Interviewer: The target is an ATP-cone domain-containing protein from Clostridium, with this sequence: MNIIKKDGRIEEFKIEKLSTSLSNAASDLNFTLNKSYINIIAKDVEETLKSIRKDNGKTSSYEVIGVVIDTLKNEKFSDVLRAYVKYRK

The starting nanobody, numbered sequentially rather than by an antibody scheme, is: DVQLVESGGGLVQPGGSLRLSCAASGFRLSGYIVGWFRQAPGKEREFIGAIRWGLGTTYYEVSEKGRFTISRDNSKNTLYLQMNSLRPEDTAVYYCAAQDLGGGGPGKEYWGQGTLVTVSS

Predicted structure:
């Protein structure tokens, strides 16, 4: 699965990059997420994106962000959701 | 304060089974993810699997699939690890860990003190 970035670049979706983004977002609010638990969240996002785009699809940075927010809302992970929404840049 | 206490460890023969418990005290786990980890002598701690407490959804590290089962008893605030077909390589200290991802706090993580499992002839 590939991501069309805001600047038009195409890069492969990688769970590790999403996990790092979630970890960094939490660190900006001064809490550390357990790495194994972050990976569970990231895997759920990947599975949702695959369901929407059927393995061969392309997605966008905006769709990825939206799926992350929806996943965190549906799981009631309010602390992680707050951190991700405040994610800088 | 949250406390996690593991129990059920001990000496078991290869091929045997054990059921570990992780009892949580002092609060409800509904907003938590709670998981099992282990650390063998001289090795880094490794993830076994976890449960999303409120939903009951379980996740397993791929290498452990089929031998280990995670479950919970919500009324007792207790997490379980059923281990079957044990091997000497499963010898380790087993830990549970809980992290509050939805309770309004700073995402605080709690660890138990561990329970020793020895698989030996």
């Amino acid at each position: 699965m590939n991501i069309i970035k805001k600047d038009g670049r195409i890069e492969e979706f990688k769970i590790e990059k999403l996990s790092t983004s979630l970890s960094n977002a939490a660190s900006d609010l001064n809490f550390t997420l357990n790495k194994s638990y972050i990976n569970i969240i990231a895997k759920d996002v990947e599975e949702t994106l695959k369901s929407i785009r059927k393995d061969n699809g392309k997605t966008s940075s905006y769709e990825v962000i939206g799926v992350v927010i929806d996943t965190l809302k549906n799981e009631k992970f309010s602390d992680v959701l707050r951190a991700y929404v405040k994610y800088r840049k | 304060d949250v406390q996690l206490v593991e129990s059920g460890g001990g000496l078991v023969q290869p091929g045997g089974s054990l059921r570990l418990s992780c009892a949580a005290s002092g609060f409800r786990l509904s907003g938590y993810i709670v998981g099992w980890f282990r650390q063998a002598p001289g090795k880094e701690r490794e993830f076994i699997g976890a449960i999303r407490w409120g939903l009951g959804t379980t996740y397993y590290e791929v290498s452990e699939k089929g031998r280990f089962t995670i479950s919970r008893d919500n009324s007792k605030n207790t997490l379980y690890l059923q281990m079957n077909s044990l091997r000497p390589e499963d010898t380790a200290v087993y830990y549970c860990a809980a992290q509050d991802l939805g309770g309004g706090g700073p995402g605080k993580e709690y660890w138990g003190q561990g329970t020793l499992v020895t698989v030996s002839s």

Designer: The structures and binding effects, however plausible, are computed predictions and not measurements.

Interviewer: What does Gly103Tyr do in the binder's CDR3?

Designer: It is predicted to be deleterious, so the starting design remains the parent sequence. Gly103 only grazes the target's Asp79, and with tyrosine there the model cannot place the binder reliably. The loop may need glycine's small size or flexibility.

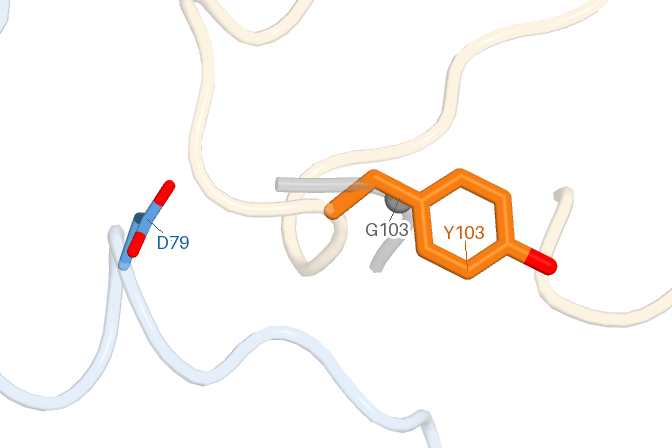
Gly103Tyr near target Asp79, with the old side chain gray, the new one orange and target residues blue. Throughout, dashed lines are the polar contacts of just the one model drawn; the text counts only contacts that most of the models share.

Interviewer: And Gly105Asn, two residues along?

Designer: That is predicted to boost binding greatly, and the mutant becomes the parent sequence. Like the glycine, Asn105 only brushes target Asp79. Nearby, though, binder Leu101 gains a backbone-to-backbone hydrogen bond with target Val80, and binder Pro106 settles against Asp79. Asparagine may steady the loop in a shape that fits this surface.

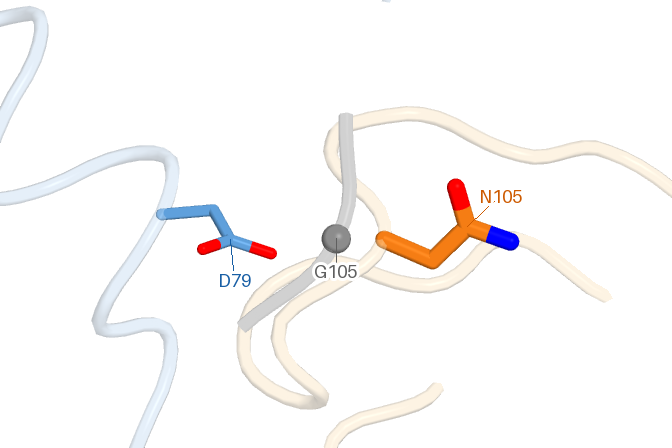
Gly105Asn, shown with the target's Asp79.

Interviewer: What about the same exchange nearby, Gly102Asn?

Designer: It underperforms in silico and is dropped. Gly102 lies lightly along target residues Lys76 to Asp79. Asparagine adds a hydrogen bond to target Ser78, and binder Gly103 gains a backbone bond to Asp79, but Leu101 loses its bond to target Val80. The new bonds seem not to repay the disturbed backbone pairing.

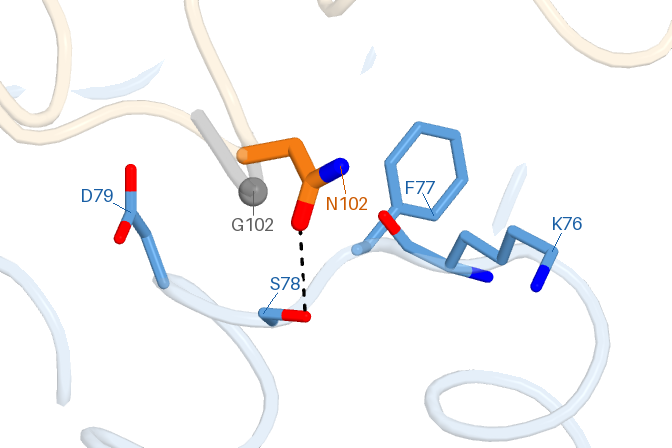
Gly102Asn beside target Lys76, Phe77, Ser78 and Asp79.

Interviewer: How does Gly103Tyr fare with Asn105 present?

Designer: It is computed to be strongly unfavorable against this parent sequence. Glycine's faint contact with target Asp79 again gives way to an uncertain binding arrangement, so Asn105 does not appear to make room for the ring.

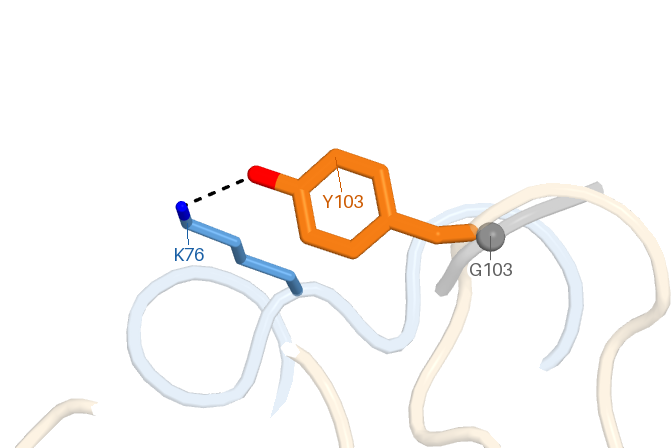
Gly103Tyr, shown with the target's Lys76.

Interviewer: What happens with Gly104Trp?

Designer: This mutant is less likely to bind, by the model, and is set aside. The Gly104 backbone hydrogen-bonds to target Asp79, whereas tryptophan finds no lasting contact. Binder Gly103 picks up a bond to Asp79, but Leu101 loses its bond to target Val80, suggesting that the loop shifts around the bulky ring.

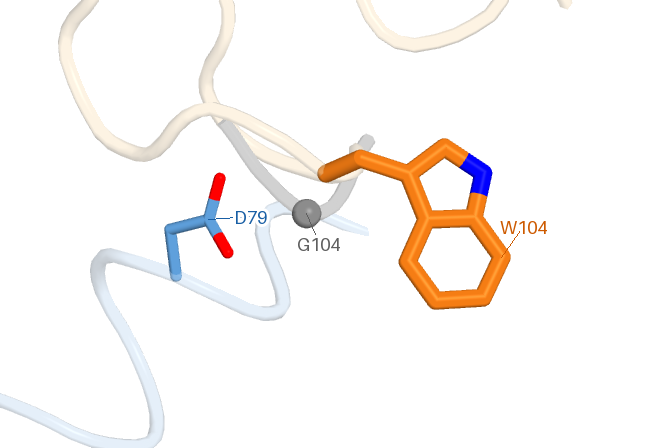
Gly104Trp near target Asp79.

Interviewer: How about Arg52His+Leu101Ile, spanning CDR2 and CDR3?

Designer: The pair is predicted to diminish binding sharply. Arg52 forms salt bridges with target Asp44 and Glu75 and rests against Ile40, Glu75 and Phe77. Leu101 lies on target Phe77 and Val80 and pairs with the backbone from Ser78 to Val80. The mutant has no dependable placement. Histidine is shorter and mostly uncharged, and isoleucine branches closer to the backbone, so either could be responsible.

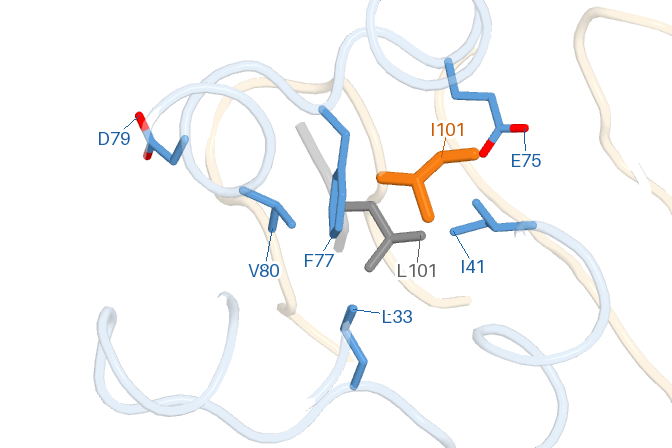
Leu101Ile among target Leu33, Ile41, Glu75, Phe77, Asp79 and Val80.

Interviewer: In CDR1, what does Gly31Asn do?

Designer: It is predicted to be neutral, so the parent sequence keeps glycine. Gly31 skims target Lys76 and Phe77, while asparagine hydrogen-bonds to the Lys76 backbone. That bond may be worth little more than the bonds to water it replaces.

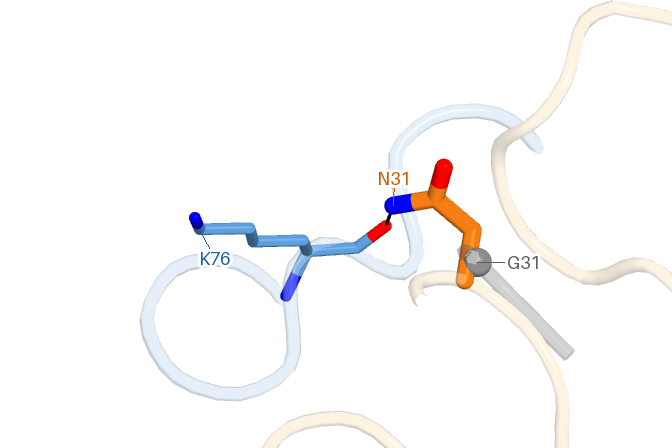
Gly31Asn beside target Lys76.

Interviewer: And Asp100Ser+Asn105Ser in CDR3?

Designer: This mutant underperforms badly in silico. Replacing Asp100 removes a negative charge close to target Asp79, which sounds helpful, but neither serine holds a contact. Farther away, binder Tyr59 and Glu61 lose their interactions with target Lys43. Asp100 or Asn105 may support the loop's shape, though their effects cannot be separated here.

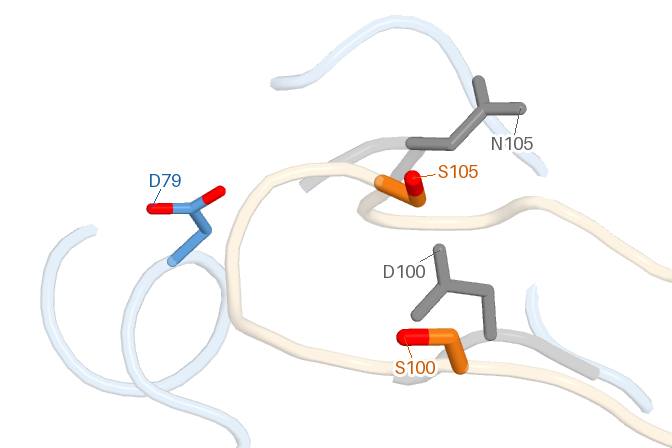
Asp100Ser+Asn105Ser, shown with target Asp79.

Interviewer: What comes of Ile33Leu in the binder's CDR1?

Designer: It is predicted to be highly deleterious. Isoleucine sits against target Tyr37, and leucine keeps that contact while also reaching target Phe77. The contacts do not explain the loss, although isoleucine's branching may suit the local backbone better.

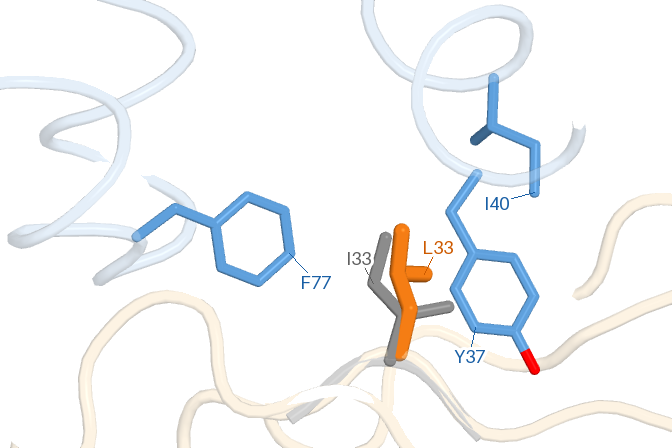
Ile33Leu with target Tyr37, Ile40 and Phe77.

Interviewer: What if binder position 31 takes a charge, with Gly31Asp?

Designer: That is computed to be unfavorable, and glycine stays. Despite the nearby target Lys76, aspartate forms no stable contact in place of glycine's light touch. Hydrogen bonds also disappear between binder Tyr59 and target Lys43, and between binder Leu101 and target Val80. A neighboring opposite charge does not guarantee a salt bridge.

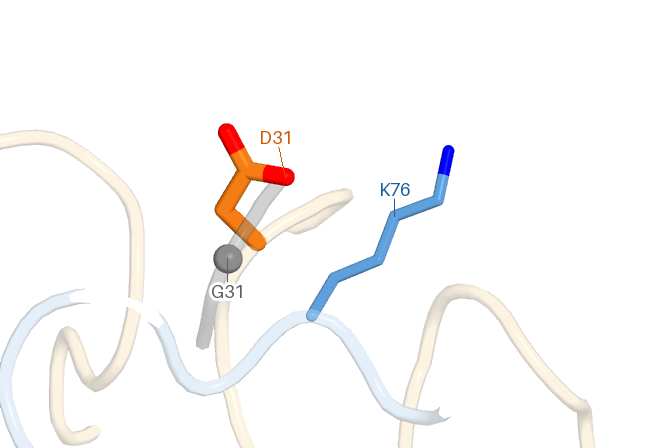
Gly31Asp near target Lys76.

Interviewer: How does Leu55Ser do in CDR2?

Designer: It is predicted to be beneficial and joins Asn105 in the parent sequence. Leucine leans on target Asn74 and Glu75, whereas serine hydrogen-bonds to Glu75. A small hydroxyl probably suits this polar patch better than a hydrocarbon does, even though binder Glu61 loses its salt bridge with target Lys43.

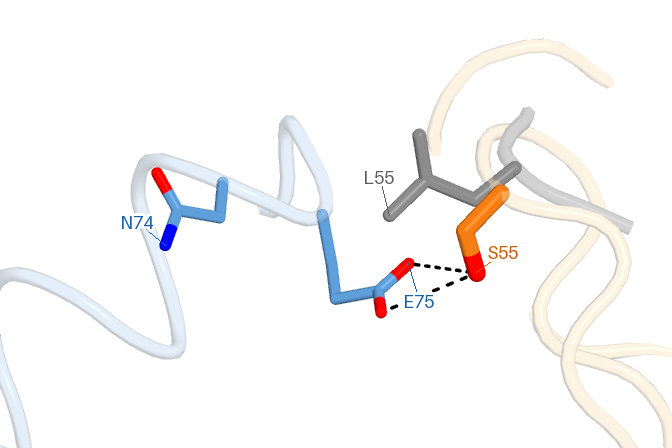
Leu55Ser beside target Asn74 and Glu75.

Interviewer: What about Gly31Ile+Glu109Gln?

Designer: By the model, this mutant is far less likely to bind. Ile31 still only grazes target Lys76 and Phe77, while Gln109 keeps glutamate's hydrogen bond to target Asn34 and adds packing there. Elsewhere, binder Phe47 and Arg52 lose packing against target Tyr37 and Phe77 respectively, and Tyr59 loses its bond to target Lys43. Those losses may matter more, but neither substitution can be singled out.

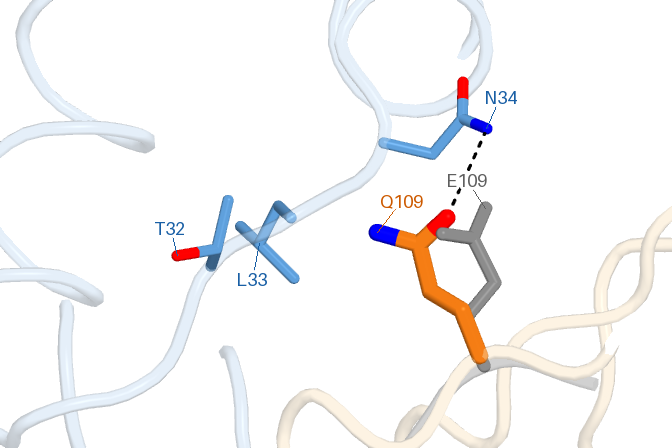
Glu109Gln with target Thr32, Leu33 and Asn34.

Interviewer: And Tyr32His in CDR1?

Designer: Predicted binding is essentially unchanged, and tyrosine is retained. Either ring makes only glancing contact with target Phe77, so there seems to be little at stake in the exchange.

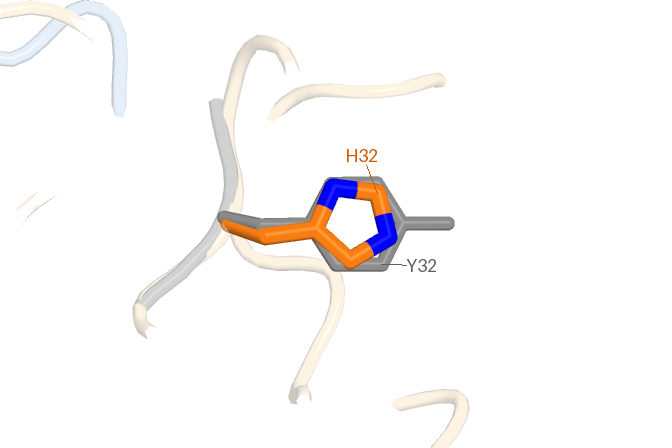
Tyr32His, with no target residue close enough to be drawn.

Interviewer: What does Ile33Thr+Gly35Ala do?

Designer: It is predicted to diminish binding severely. In the parent sequence, Ile33 nestles against target Tyr37 and Phe77, and the Gly35 backbone hydrogen-bonds to that tyrosine. The mutant yields no trustworthy complex. Threonine offers less hydrophobic surface and alanine's methyl could crowd the tyrosine, so either or both may spoil its seat.

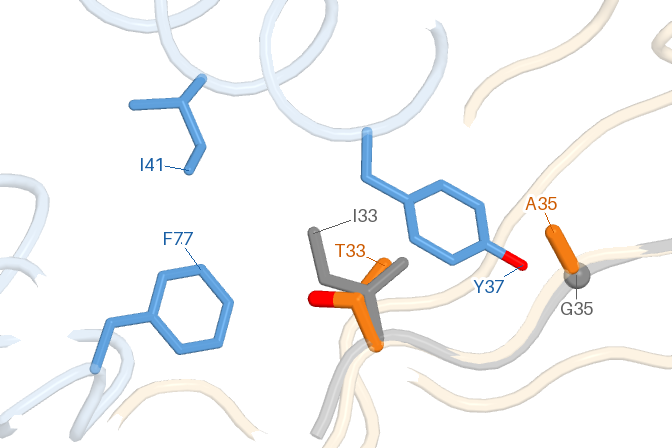
Ile33Thr+Gly35Ala laid onto the parent sequence's pose, with target Tyr37, Ile41 and Phe77.

Interviewer: How does Gly104Arg+Glu109Asp compare?

Designer: It is computed to be very unfavorable. Gly104's backbone bond to target Asp79 and Glu109's bond to target Asn34 both vanish, and neither replacement finds a steady partner. Binder Ile33, Ser55 and Leu101 also lose contacts. Arginine may distort the loop and aspartate may be too short, but their shares are unknown.

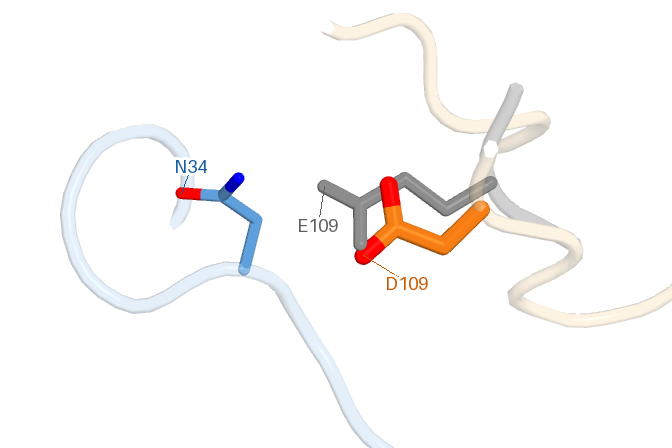
Glu109Asp near target Asn34.

Interviewer: What about Ala98Val, at the base of CDR3?

Designer: It underperforms by a wide margin in silico. Both residues hardly reach target Tyr37, yet binder Phe47 and Ala50 lose their packing against that ring. Phe47 also leaves target Ile40, which binder Ile33 now touches. The extra bulk plausibly reshapes the surface that holds the tyrosine.

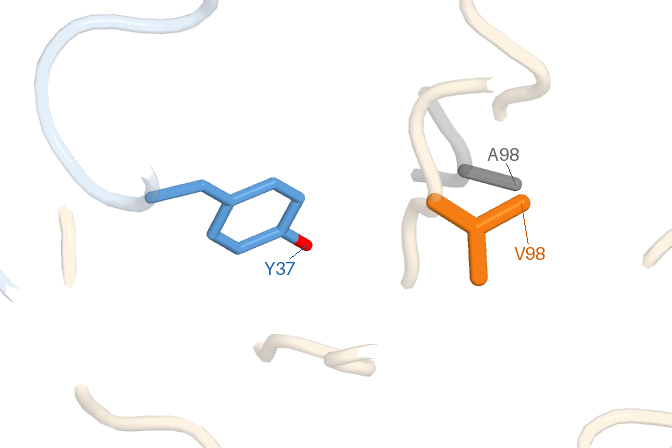
Ala98Val, shown with target Tyr37.

Interviewer: And Gly31Asn+Thr57Lys?

Designer: The pair is predicted to boost binding, and both enter the parent sequence. Asn31 again hydrogen-bonds to the backbone of target Lys76. Lys57 in CDR2 brushes target Glu75, where threonine has no regular contact, and binder Gly102 gains a backbone bond to target Ser78. Positive charge may suit this acidic area. Asn31 alone is neutral in an earlier background, but without a Lys57-only mutant the credit stays with the pair.

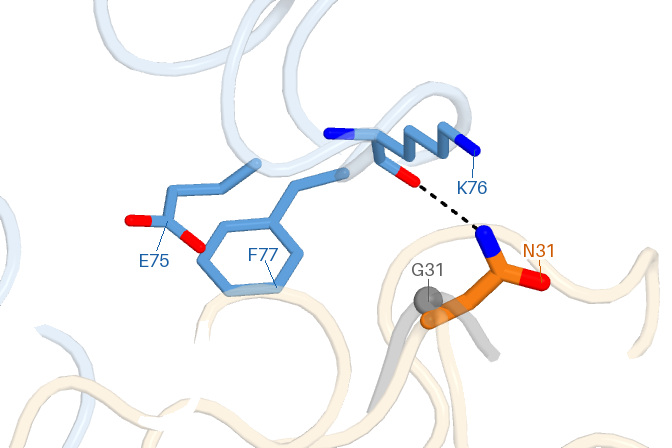
Gly31Asn with target Glu75, Lys76 and Phe77.

Interviewer: What happens with Asp100His+Gly102Gln?

Designer: It is predicted to be strongly deleterious. His100 removes the like-charge pairing with target Asp79 but makes no persistent contact. Gln102 lies against target Lys76, giving up glycine's backbone bonds to Ser78 and Asp79. Binder Lys57 gains a salt bridge to target Asp44, while binder Ile33, Arg52 and Ser55 lose contacts. Either substitution could be bending CDR3 out of shape.

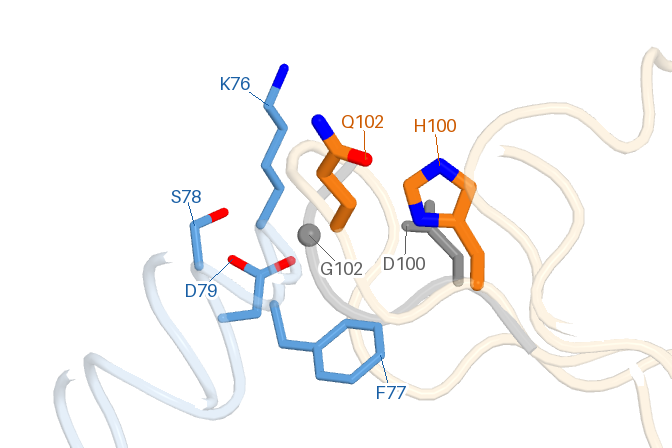
Asp100His+Gly102Gln beside target Lys76, Phe77, Ser78 and Asp79.

Interviewer: How does Val34Gly fare in CDR1?

Designer: The model makes it much less likely to bind, so valine stays. Either residue scarcely meets target Tyr37. Binder Lys57 gains a salt bridge to target Asp44, but Ile33 loses target Phe77 and Arg52 loses target Ile40. Valine probably supports the nanobody's core and so positions the residues that do make contact.

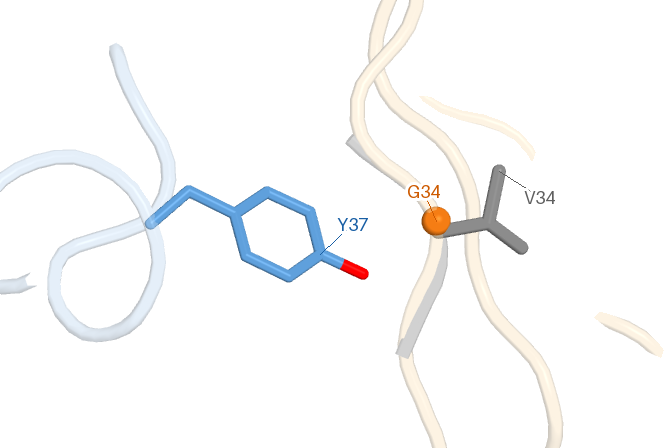
Val34Gly, shown with target Tyr37.

Interviewer: Which design comes out best overall?

Designer: The one carrying Gly31Asn+Leu55Ser+Thr57Lys+Gly105Asn. It far outperforms the starting nanobody in silico, and its interface is predicted with confidence. Its sequence is: DVQLVESGGGLVQPGGSLRLSCAASGFRLSNYIVGWFRQAPGKEREFIGAIRWGSGKTYYEVSEKGRFTISRDNSKNTLYLQMNSLRPEDTAVYYCAAQDLGGGNPGKEYWGQGTLVTVSS

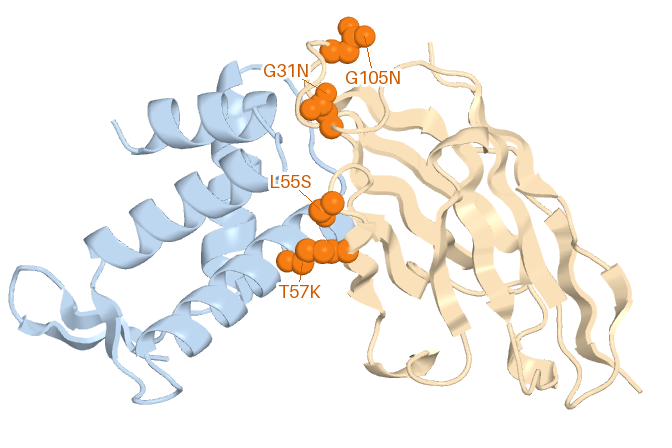
The whole final complex, with the target pale blue, the binder pale orange and side chains that differ from the start as orange spheres.

Interviewer: So what does this target want from a binder?

Designer: The predictions favor a close-fitting, hydrophobic seat for target Tyr37. Binder Ile33, Phe37, Phe47, Ala50 and Gln99 line it, and the backbones of Gly35 and Ala97 supply hydrogen bonds. Val34 and a small Ala98 appear to support it. Beside it, Gln99 bonds to the target backbone at Thr32 and Asn34, and Glu109 reaches Asn34.

In CDR3, they favor Leu101 against target Phe77 and Val80, with its backbone paired to the stretch from Ser78 to Val80. The loop does best with glycines at 102 to 104 and asparagine at 105, the only single substitution with a large predicted gain.

Around target Asp44 and Glu75, the preference is for positive or small polar side chains, namely binder Arg52, Ser55 and Lys57, the last accompanied by Asn31 at target Lys76. Binder Tyr59 adds a ring against target Ile40 and a hydrogen bond to Lys43.

The predictions disfavor larger residues in the glycine run and even modest changes around the tyrosine's seat. Both mutants that replace binder Asp100 also fare poorly, although each carries another substitution. An added contact is no assurance of better predicted binding, especially when backbone pairing or hydrophobic packing is lost elsewhere.